# Fitting a minibinder to a strand edge and helix of BQ5605_C020g09070

The site on the BQ5605_C020g09070 protein posed two chemical problems at once. An exposed strand edge offered backbone groups that needed hydrogen-bond partners, while the neighbouring helix presented small and largely nonpolar side chains that needed covering. A 90-residue minibinder had to satisfy both.

Target sequence: MLDETDLQQLLSGIEPLLDDVIYTFGTIPLDSPIPPGCIGTFDEREGRTLILPLEIAKTPPALTDVKWAGEWAEITLQIHSSLEAVGFIAAIATTLGIEGISANVMSGFYHDHVFVQWGRRDDAITVIRGFAKKE

Starting binder sequence: NPEDRPMFFMQLDFYPDKNDPLGRPKAKLKVKAAPSPGRSASENLILVLEAMGRGFRVLMKGDNPKLRELGRAHLEAANAQLAEVRREQQ

Co-folded model of the target and the binder:
Amino acid sequence: MLDETDLQQLLSGIEPLLDDVIYTFGTIPLDSPIPPGCIGTFDEREGRTLILPLEIAKTPPALTDVKWAGEWAEITLQIHSSLEAVGFIAAIATTLGIEGISANVMSGFYHDHVFVQWGRRDDAITVIRGFAKKE
Amino acid sequence: NPEDRPMFFMQLDFYPDKNDPLGRPKAKLKVKAAPSPGRSASENLILVLEAMGRGFRVLMKGDNPKLRELGRAHLEAANAQLAEVRREQQ
């Protein structure tokens, strides 16, 4: 069973890595080709979610009618990929919310990735590192 | 590692709630899980939601009152989605 002590022990090894690219999110029809430069997708009943560098998203021609949502920074987490780590990621995302920082989390094969508003990226790193450096 | 843990997407947005007299921000929680060998997307979503719920319960036991309230709200959202997924499997 995951408890507060177990959560804090998982946090002690975290090492956030902030990417220097501005990303954005959008959706396209499920039968649409995935644009070059897309770093992630997630299919929903309503469409294919895309995660794409903002610079590419604004470049004609194929993407001009897509409504892009926000400017996001990617933070990659170096955490153990256990099922218990899912609770840890949820707790981090909720804690970011206390500081008013929205989060999109996408699990990768090797690491989990947290996307936060670009302008809040340094604040988000501070919050995550605060968890990793419990005393 | 999909065999150890389902791959998932979680969206958590915070934005102002002008209808809240205490000025607390609104939060939205949306969770999706991918299928993996031997488990459907729905089966994996159950596992992910249960694991997230354990994290939210830890926050509910902490010292920060705002974090306790957000943990409760997210746990309620996760439990509502969990109940829906379980009904669809019957």

All structures were computed, and every effect on binding was a judgement drawn from a modelled interface, with nothing measured.

In the starting model, the binder's first strand paired with the target edge at A103, V105 and S107. Its two helices lay against the target helix around V86 to I98, and its second strand reached target F42 and E44. Each mutant was built on, and compared with, the baseline, the best design up to that point.

## D13→E and F14→N

The D13→E, F14→N mutant's predicted affinity for the target increased. In the binder's first strand, N14 kept the phenylalanine's contact with target G97 and its backbone hydrogen bond to S102, and added a hydrogen bond to the I101 backbone. An amide plausibly suited this exposed main chain, although E13, which only grazed target S102 as the aspartate had, may have contributed. Both mutations entered the baseline.

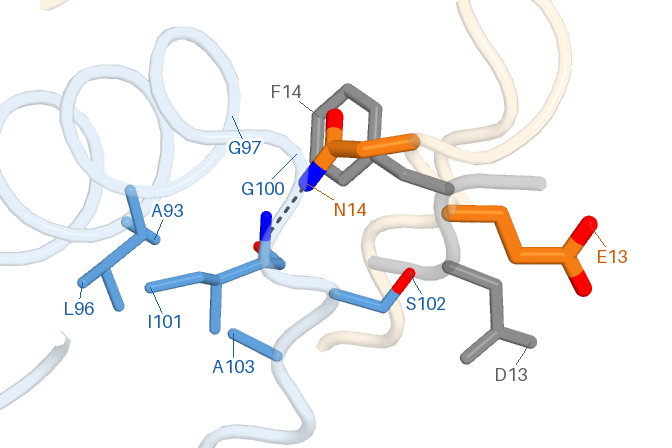
F14→N and D13→E near target G97, I101 and S102, with old side chains in gray, new ones in orange and target residues in blue. Each close-up shows one of several predicted models, with close polar atoms joined by dashes; the discussion ignores those that don't recur across predictions.

## N14→Q and A51→T

This mutant was predicted to bind less avidly than the baseline. Q14 still touched target G97 but lost the hydrogen bonds to I101 and S102, perhaps because its amide reached too far. In the binder's first helix, T51 retained target V86 but gave up L83. Either loss could have mattered, and the baseline stood.

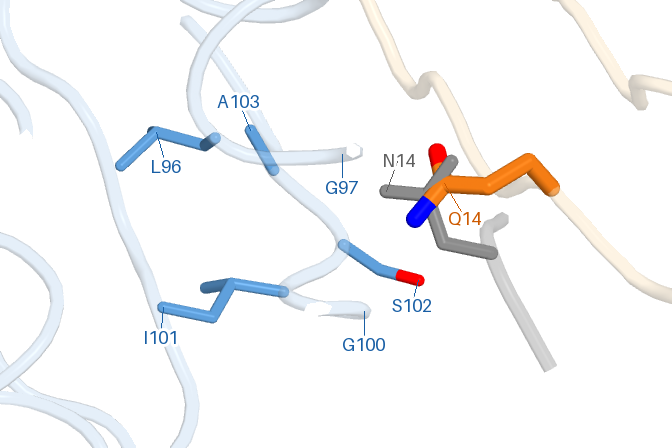
N14→Q beside target G97, I101 and S102.

## F8→L and L70→N

With F8→L and L70→N, predicted affinity was lost. The smaller L8 stayed paired with the target S107 backbone but lost V105 and another hydrogen bond to S107. In the binder's second helix, N70 kept target I98 but left G97. Both mutations removed nonpolar surface, a likely cost, and neither was kept.

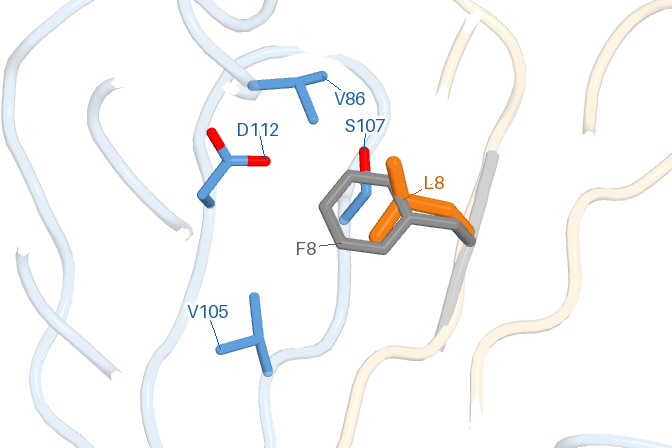
F8→L among target V86, V105 and S107.

## L12→Y and K66→R

Computed affinity fell sharply for L12→Y with K66→R. Y12 preserved the strand's contact with target A93 and its pairing with A103. R66 engaged target I98, which the lysine had scarcely reached, and hydrogen-bonded to its backbone. Binder N14 lost its bond to target I101, so tyrosine may have crowded the strand, but the contacts did not explain so large a drop. The pair was dropped.

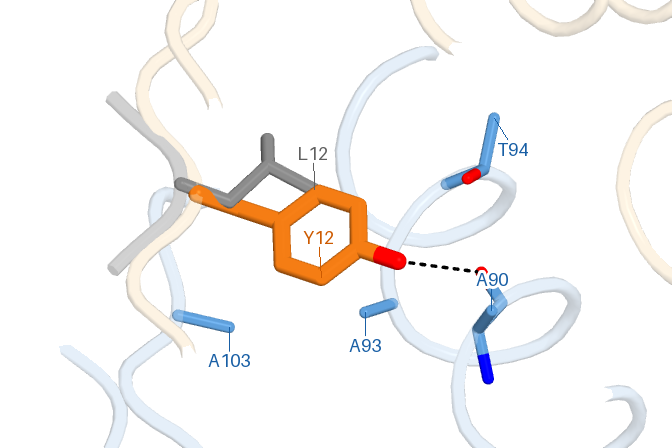
L12→Y near target A93 and A103.

## M52→I and L67→R

The M52→I, L67→R mutant was expected to bind less tightly than the baseline. I52 covered target V86 and A90 as methionine had. R67, in the second helix, kept target I98 and reached F131 but abandoned T94 and T95, and binder N14 lost its bond to target I101. A charged group may have been a poor substitute for leucine here. The baseline was unchanged.

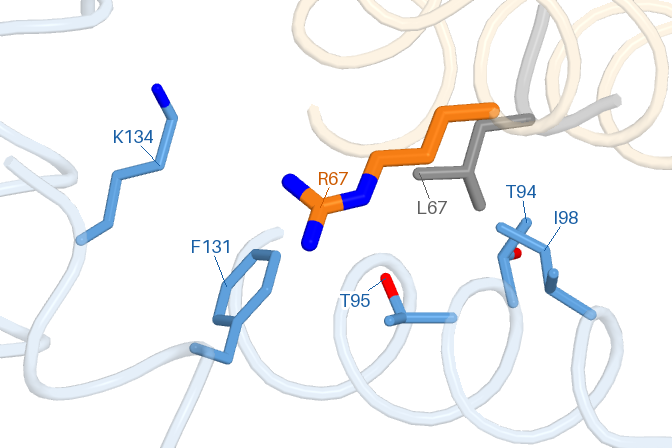
L67→R among target T94, T95, I98 and F131.

## L47→M and M52→L

After L47→M and M52→L, modelled affinity was neither gained nor lost. Both first-helix positions behaved as before, with M47 only brushing target L83 and L52 lying against V86 and A90. Exchanging similarly sized hydrophobic residues seemed tolerable, despite small contact shifts near the binder's N-terminus, but the pair was not adopted.

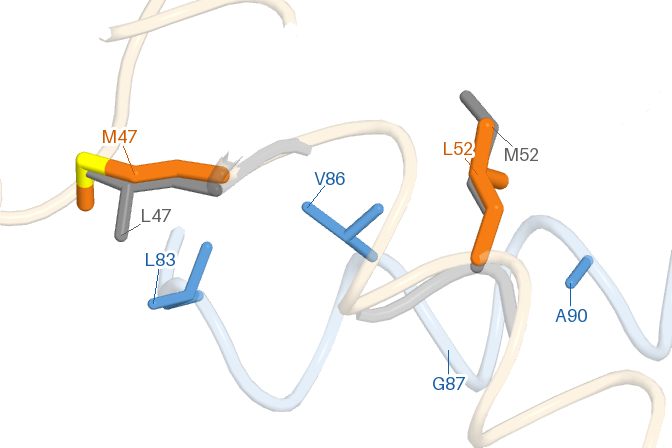
M52→L and L47→M beside target L83, V86 and A90.

## K32→E and A33→S

Predicted affinity decreased with K32→E and A33→S. In the binder's second strand, K32 had rested against target F42 and E44. Glutamate kept F42 but placed a negative charge near E44, making repulsion the likely explanation, since position 33 hardly met F42 as either alanine or serine. Neither mutation was retained.

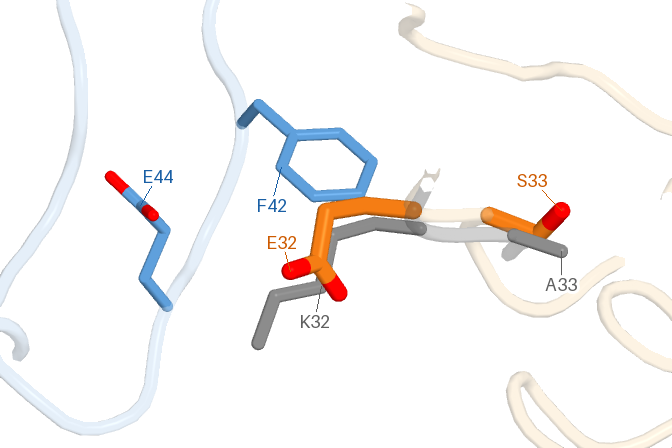
K32→E and A33→S facing target F42 and E44.

## F9→L and G55→F

The F9→L, G55→F mutant was predicted to bind far less avidly than the baseline. Binder F9 had spanned target F25, F42, N104 and M106, whereas leucine reached only F42 and M106. F55 added contacts with target L2, L7, G87 and F88, where the first-helix glycine had made almost none. That bulk may have displaced the binder, as its N14 and A51 also lost contacts. Both were discarded.

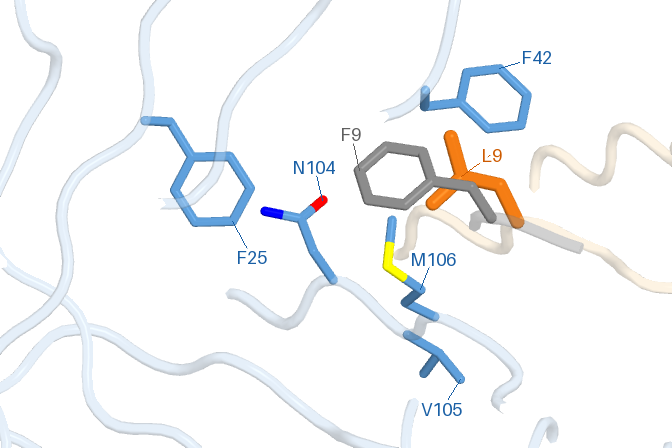
F9→L against target F25, F42, N104 and M106.

## A51→L and F56→Y

As a result of A51→L and F56→Y, predicted affinity was gained. These first-helix residues kept their target partners, L83 and V86 for L51 and A90 for Y56. Binder L59 newly reached target F131, while F8 and M52 each gave up a target valine. Leucine may have filled the space more fully than alanine, though its effect could not be separated from the tyrosine's. This mutant became the baseline.

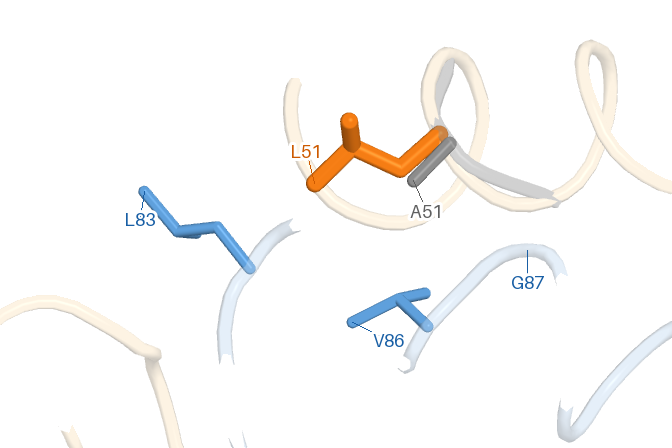
A51→L next to target L83, V86 and G87.

## E13→S and L59→I

The E13→S, L59→I mutant's computed affinity decreased steeply. Position 13 remained marginal to target S102. The visible change was in the first helix, where L59 had touched target A91, T94 and F131 and isoleucine kept only A91. Branching nearer the backbone probably cost it reach. The baseline stayed.

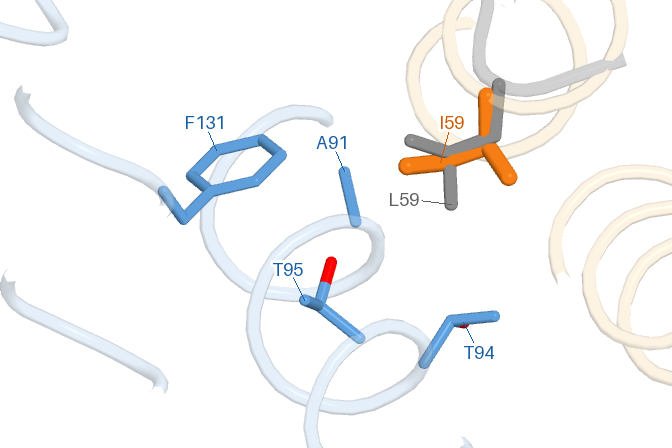
L59→I near target A91, T94 and F131.

## R5→W and L59→E

This mutant was predicted to bind much more weakly than the baseline. In the binder's N-terminal loop, R5 had formed a salt bridge with target D112 and a hydrogen bond to S81. Tryptophan lost both, along with L83 and V86, settling instead along target S107 to F109 and bonding to the G108 backbone. E59 lost target F131 and brought charge to a largely nonpolar patch. Either could have been costly, and neither was carried forward.

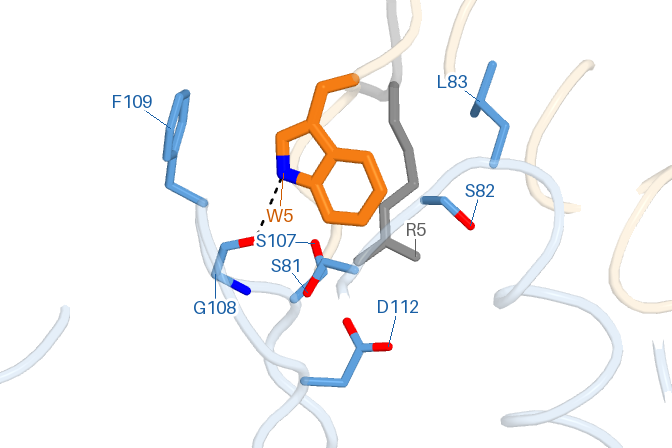
R5→W among target S81, G108, F109 and D112.

## F9→L and M10→H

With F9→L and M10→H, a great deal of predicted affinity was lost. L9 again let go of target F25 and N104. H10 preserved methionine's backbone pairing and contact with target V105, but binder N14 lost its target contacts. Large drops with different accompanying mutations pointed toward a need for the ring at position 9, without proving it. The pair was set aside.

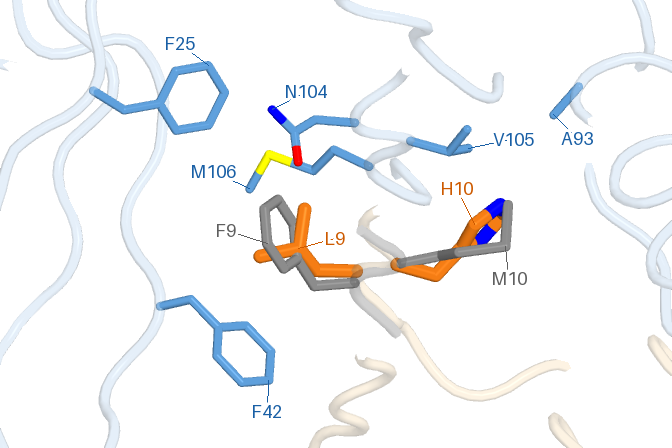
F9→L and M10→H near target F25, F42, V105 and M106.

## M7→H and A33→F

Modelled affinity decreased greatly for M7→H with A33→F. Just ahead of the first strand, H7 exchanged methionine's contact with target G108 for F109 and a hydrogen bond to the S107 backbone. F33 still hardly touched target F42. Binder H74 lost its hydrogen bond to target T94, but other bonds appeared, leaving the size of the fall unexplained. The baseline held.

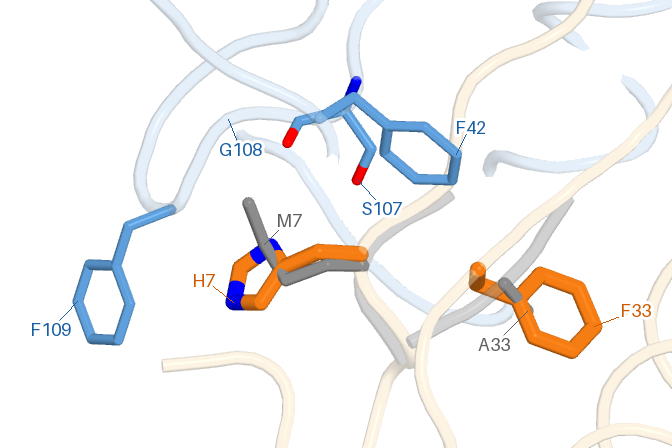
M7→H and A33→F with target F42, S107, G108 and F109.

## E13→T and L67→F

The E13→T, L67→F mutant was expected to bind far less avidly than the baseline. T13 remained at the fringe of target S102, while F67 kept leucine's contacts with T95 and I98 and added F131. The contacts gave no clear reason, though both arginine and phenylalanine may have been too large for position 67. Neither mutation was kept.

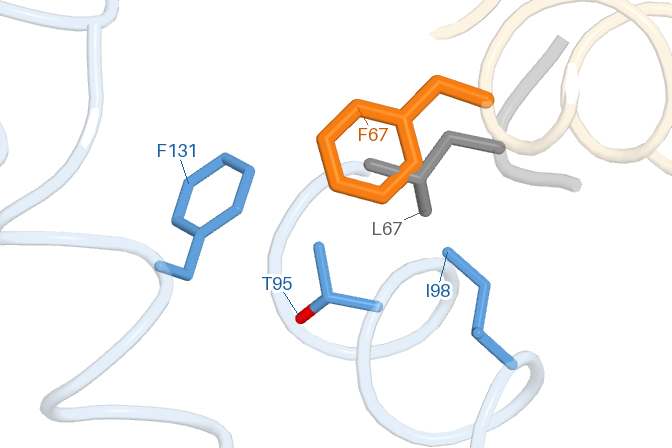
L67→F beside target T95, I98 and F131.

## F8→Y and E13→N

Following F8→Y and E13→N, computed affinity was lost. Y8 reproduced the phenylalanine's contacts with target V86 and S107, and N13 stayed peripheral to S102. Binder H74 lost its bond to target T94. The added hydroxyl may have been awkward in a nonpolar setting, but the contacts did not settle the cause. The baseline remained.

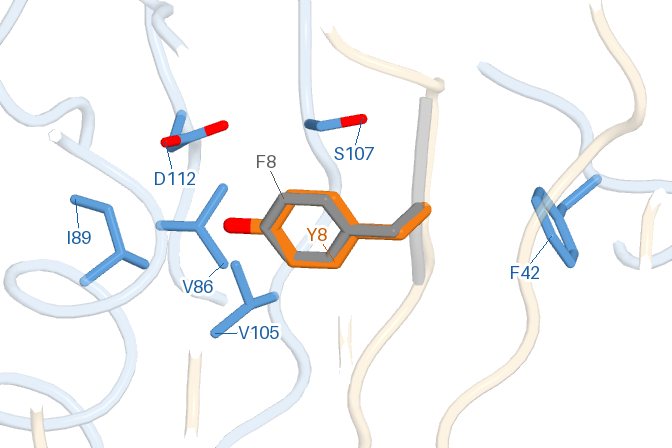
F8→Y near target V86, V105 and S107.

## M52→F and H74→S

The M52→F, H74→S mutant's predicted affinity increased. F52 covered target V86 as well as A90, where methionine had by then touched only A90. In the second helix, S74 kept histidine's hydrogen bond to target T94 with less bulk, and binder L12 and Y56 now reached that threonine. The helices may have seated more closely, outweighing the loss of binder N14's target contacts. Both mutations joined the baseline.

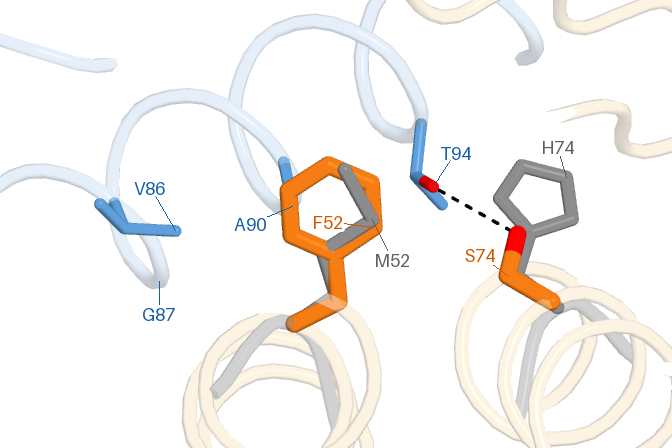
M52→F and H74→S along target V86, A90 and T94.

## E13→K and Y56→F

This mutant was predicted to bind less well than the baseline. K13 made fuller contact with target S102, and F56 retained the tyrosine's contacts with A90 and T94, but binder S74 lost its hydrogen bond to T94. The charge reversal and the missing hydroxyl could not be told apart as causes. Neither was adopted.

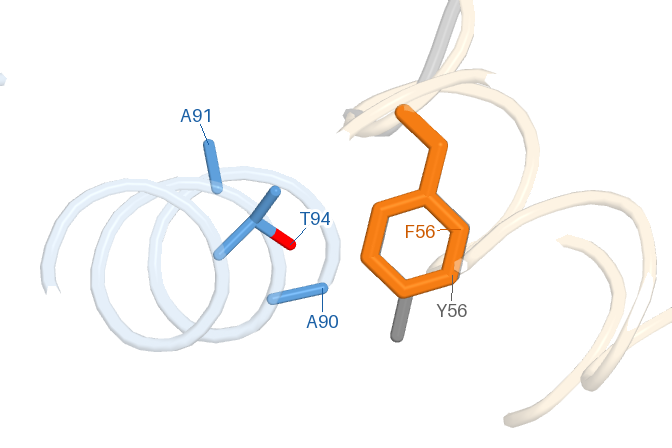
Y56→F against target A90, A91 and T94.

## K30→R and F52→L

As a result of K30→R and F52→L, predicted affinity dropped heavily. In the second strand, R30 preserved the salt bridge to target E44. L52 still touched target V86 and A90, but binder Y56 and S74 both lost T94, and L67 shifted from T95 to T94. Leucine had seemed an adequate stand-in for methionine earlier, but perhaps could not support the arrangement reached with phenylalanine. The baseline was retained.

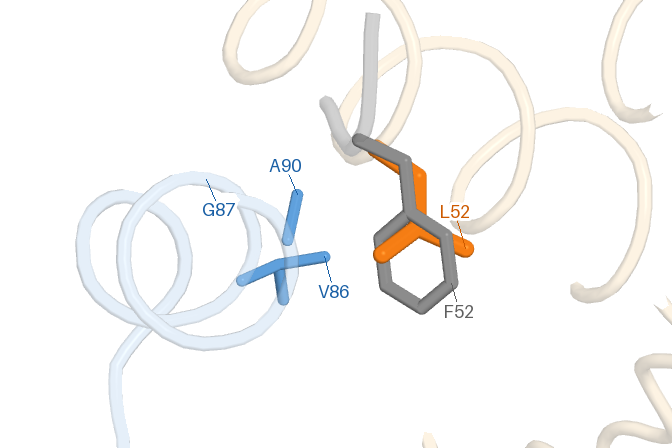
F52→L beside target V86, G87 and A90.

## What the target wants from a binder

The best design carried D13→E, F14→N, A51→L, M52→F, F56→Y and H74→S. It was predicted to bind far better than the starting design, with a confidently modelled interface.

Final binder sequence: NPEDRPMFFMQLENYPDKNDPLGRPKAKLKVKAAPSPGRSASENLILVLELFGRGYRVLMKGDNPKLRELGRASLEAANAQLAEVRREQQ

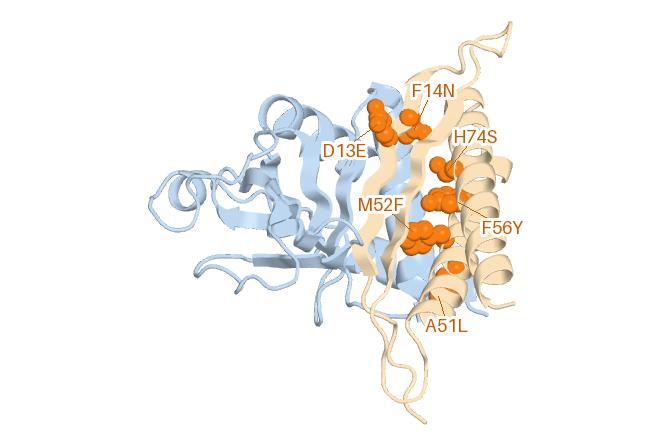
The final complex, with the target in pale blue, the binder in pale orange and side chains that differ from the start as orange spheres.

Because mutations came in pairs, preferences at single positions remained inferences. The predictions favored a strand paired through binder F8, M10 and L12 with target S107, V105 and A103, with phenylalanine at positions 8 and 9, the latter spanning target F25, F42, N104 and M106. Over the target helix they favored binder L51, aromatic residues at 52 and 56, leucines at 59, 67 and 70, and a small hydrogen-bonding side chain at 74 facing target T94. At the margins they favored positive charge, with binder R5 near target D112 and lysines 30 and 32 near E44.

Binder E13 and N14 arrived together in an improvement, and every mutant replacing either fared worse, although neither made a substantial contact in the final model. The predictions also argued against an acid beside target E44, charged or polar replacements for the helical leucines, smaller side chains in place of the interface phenylalanines, and added bulk at binder positions 12, 55 and 67.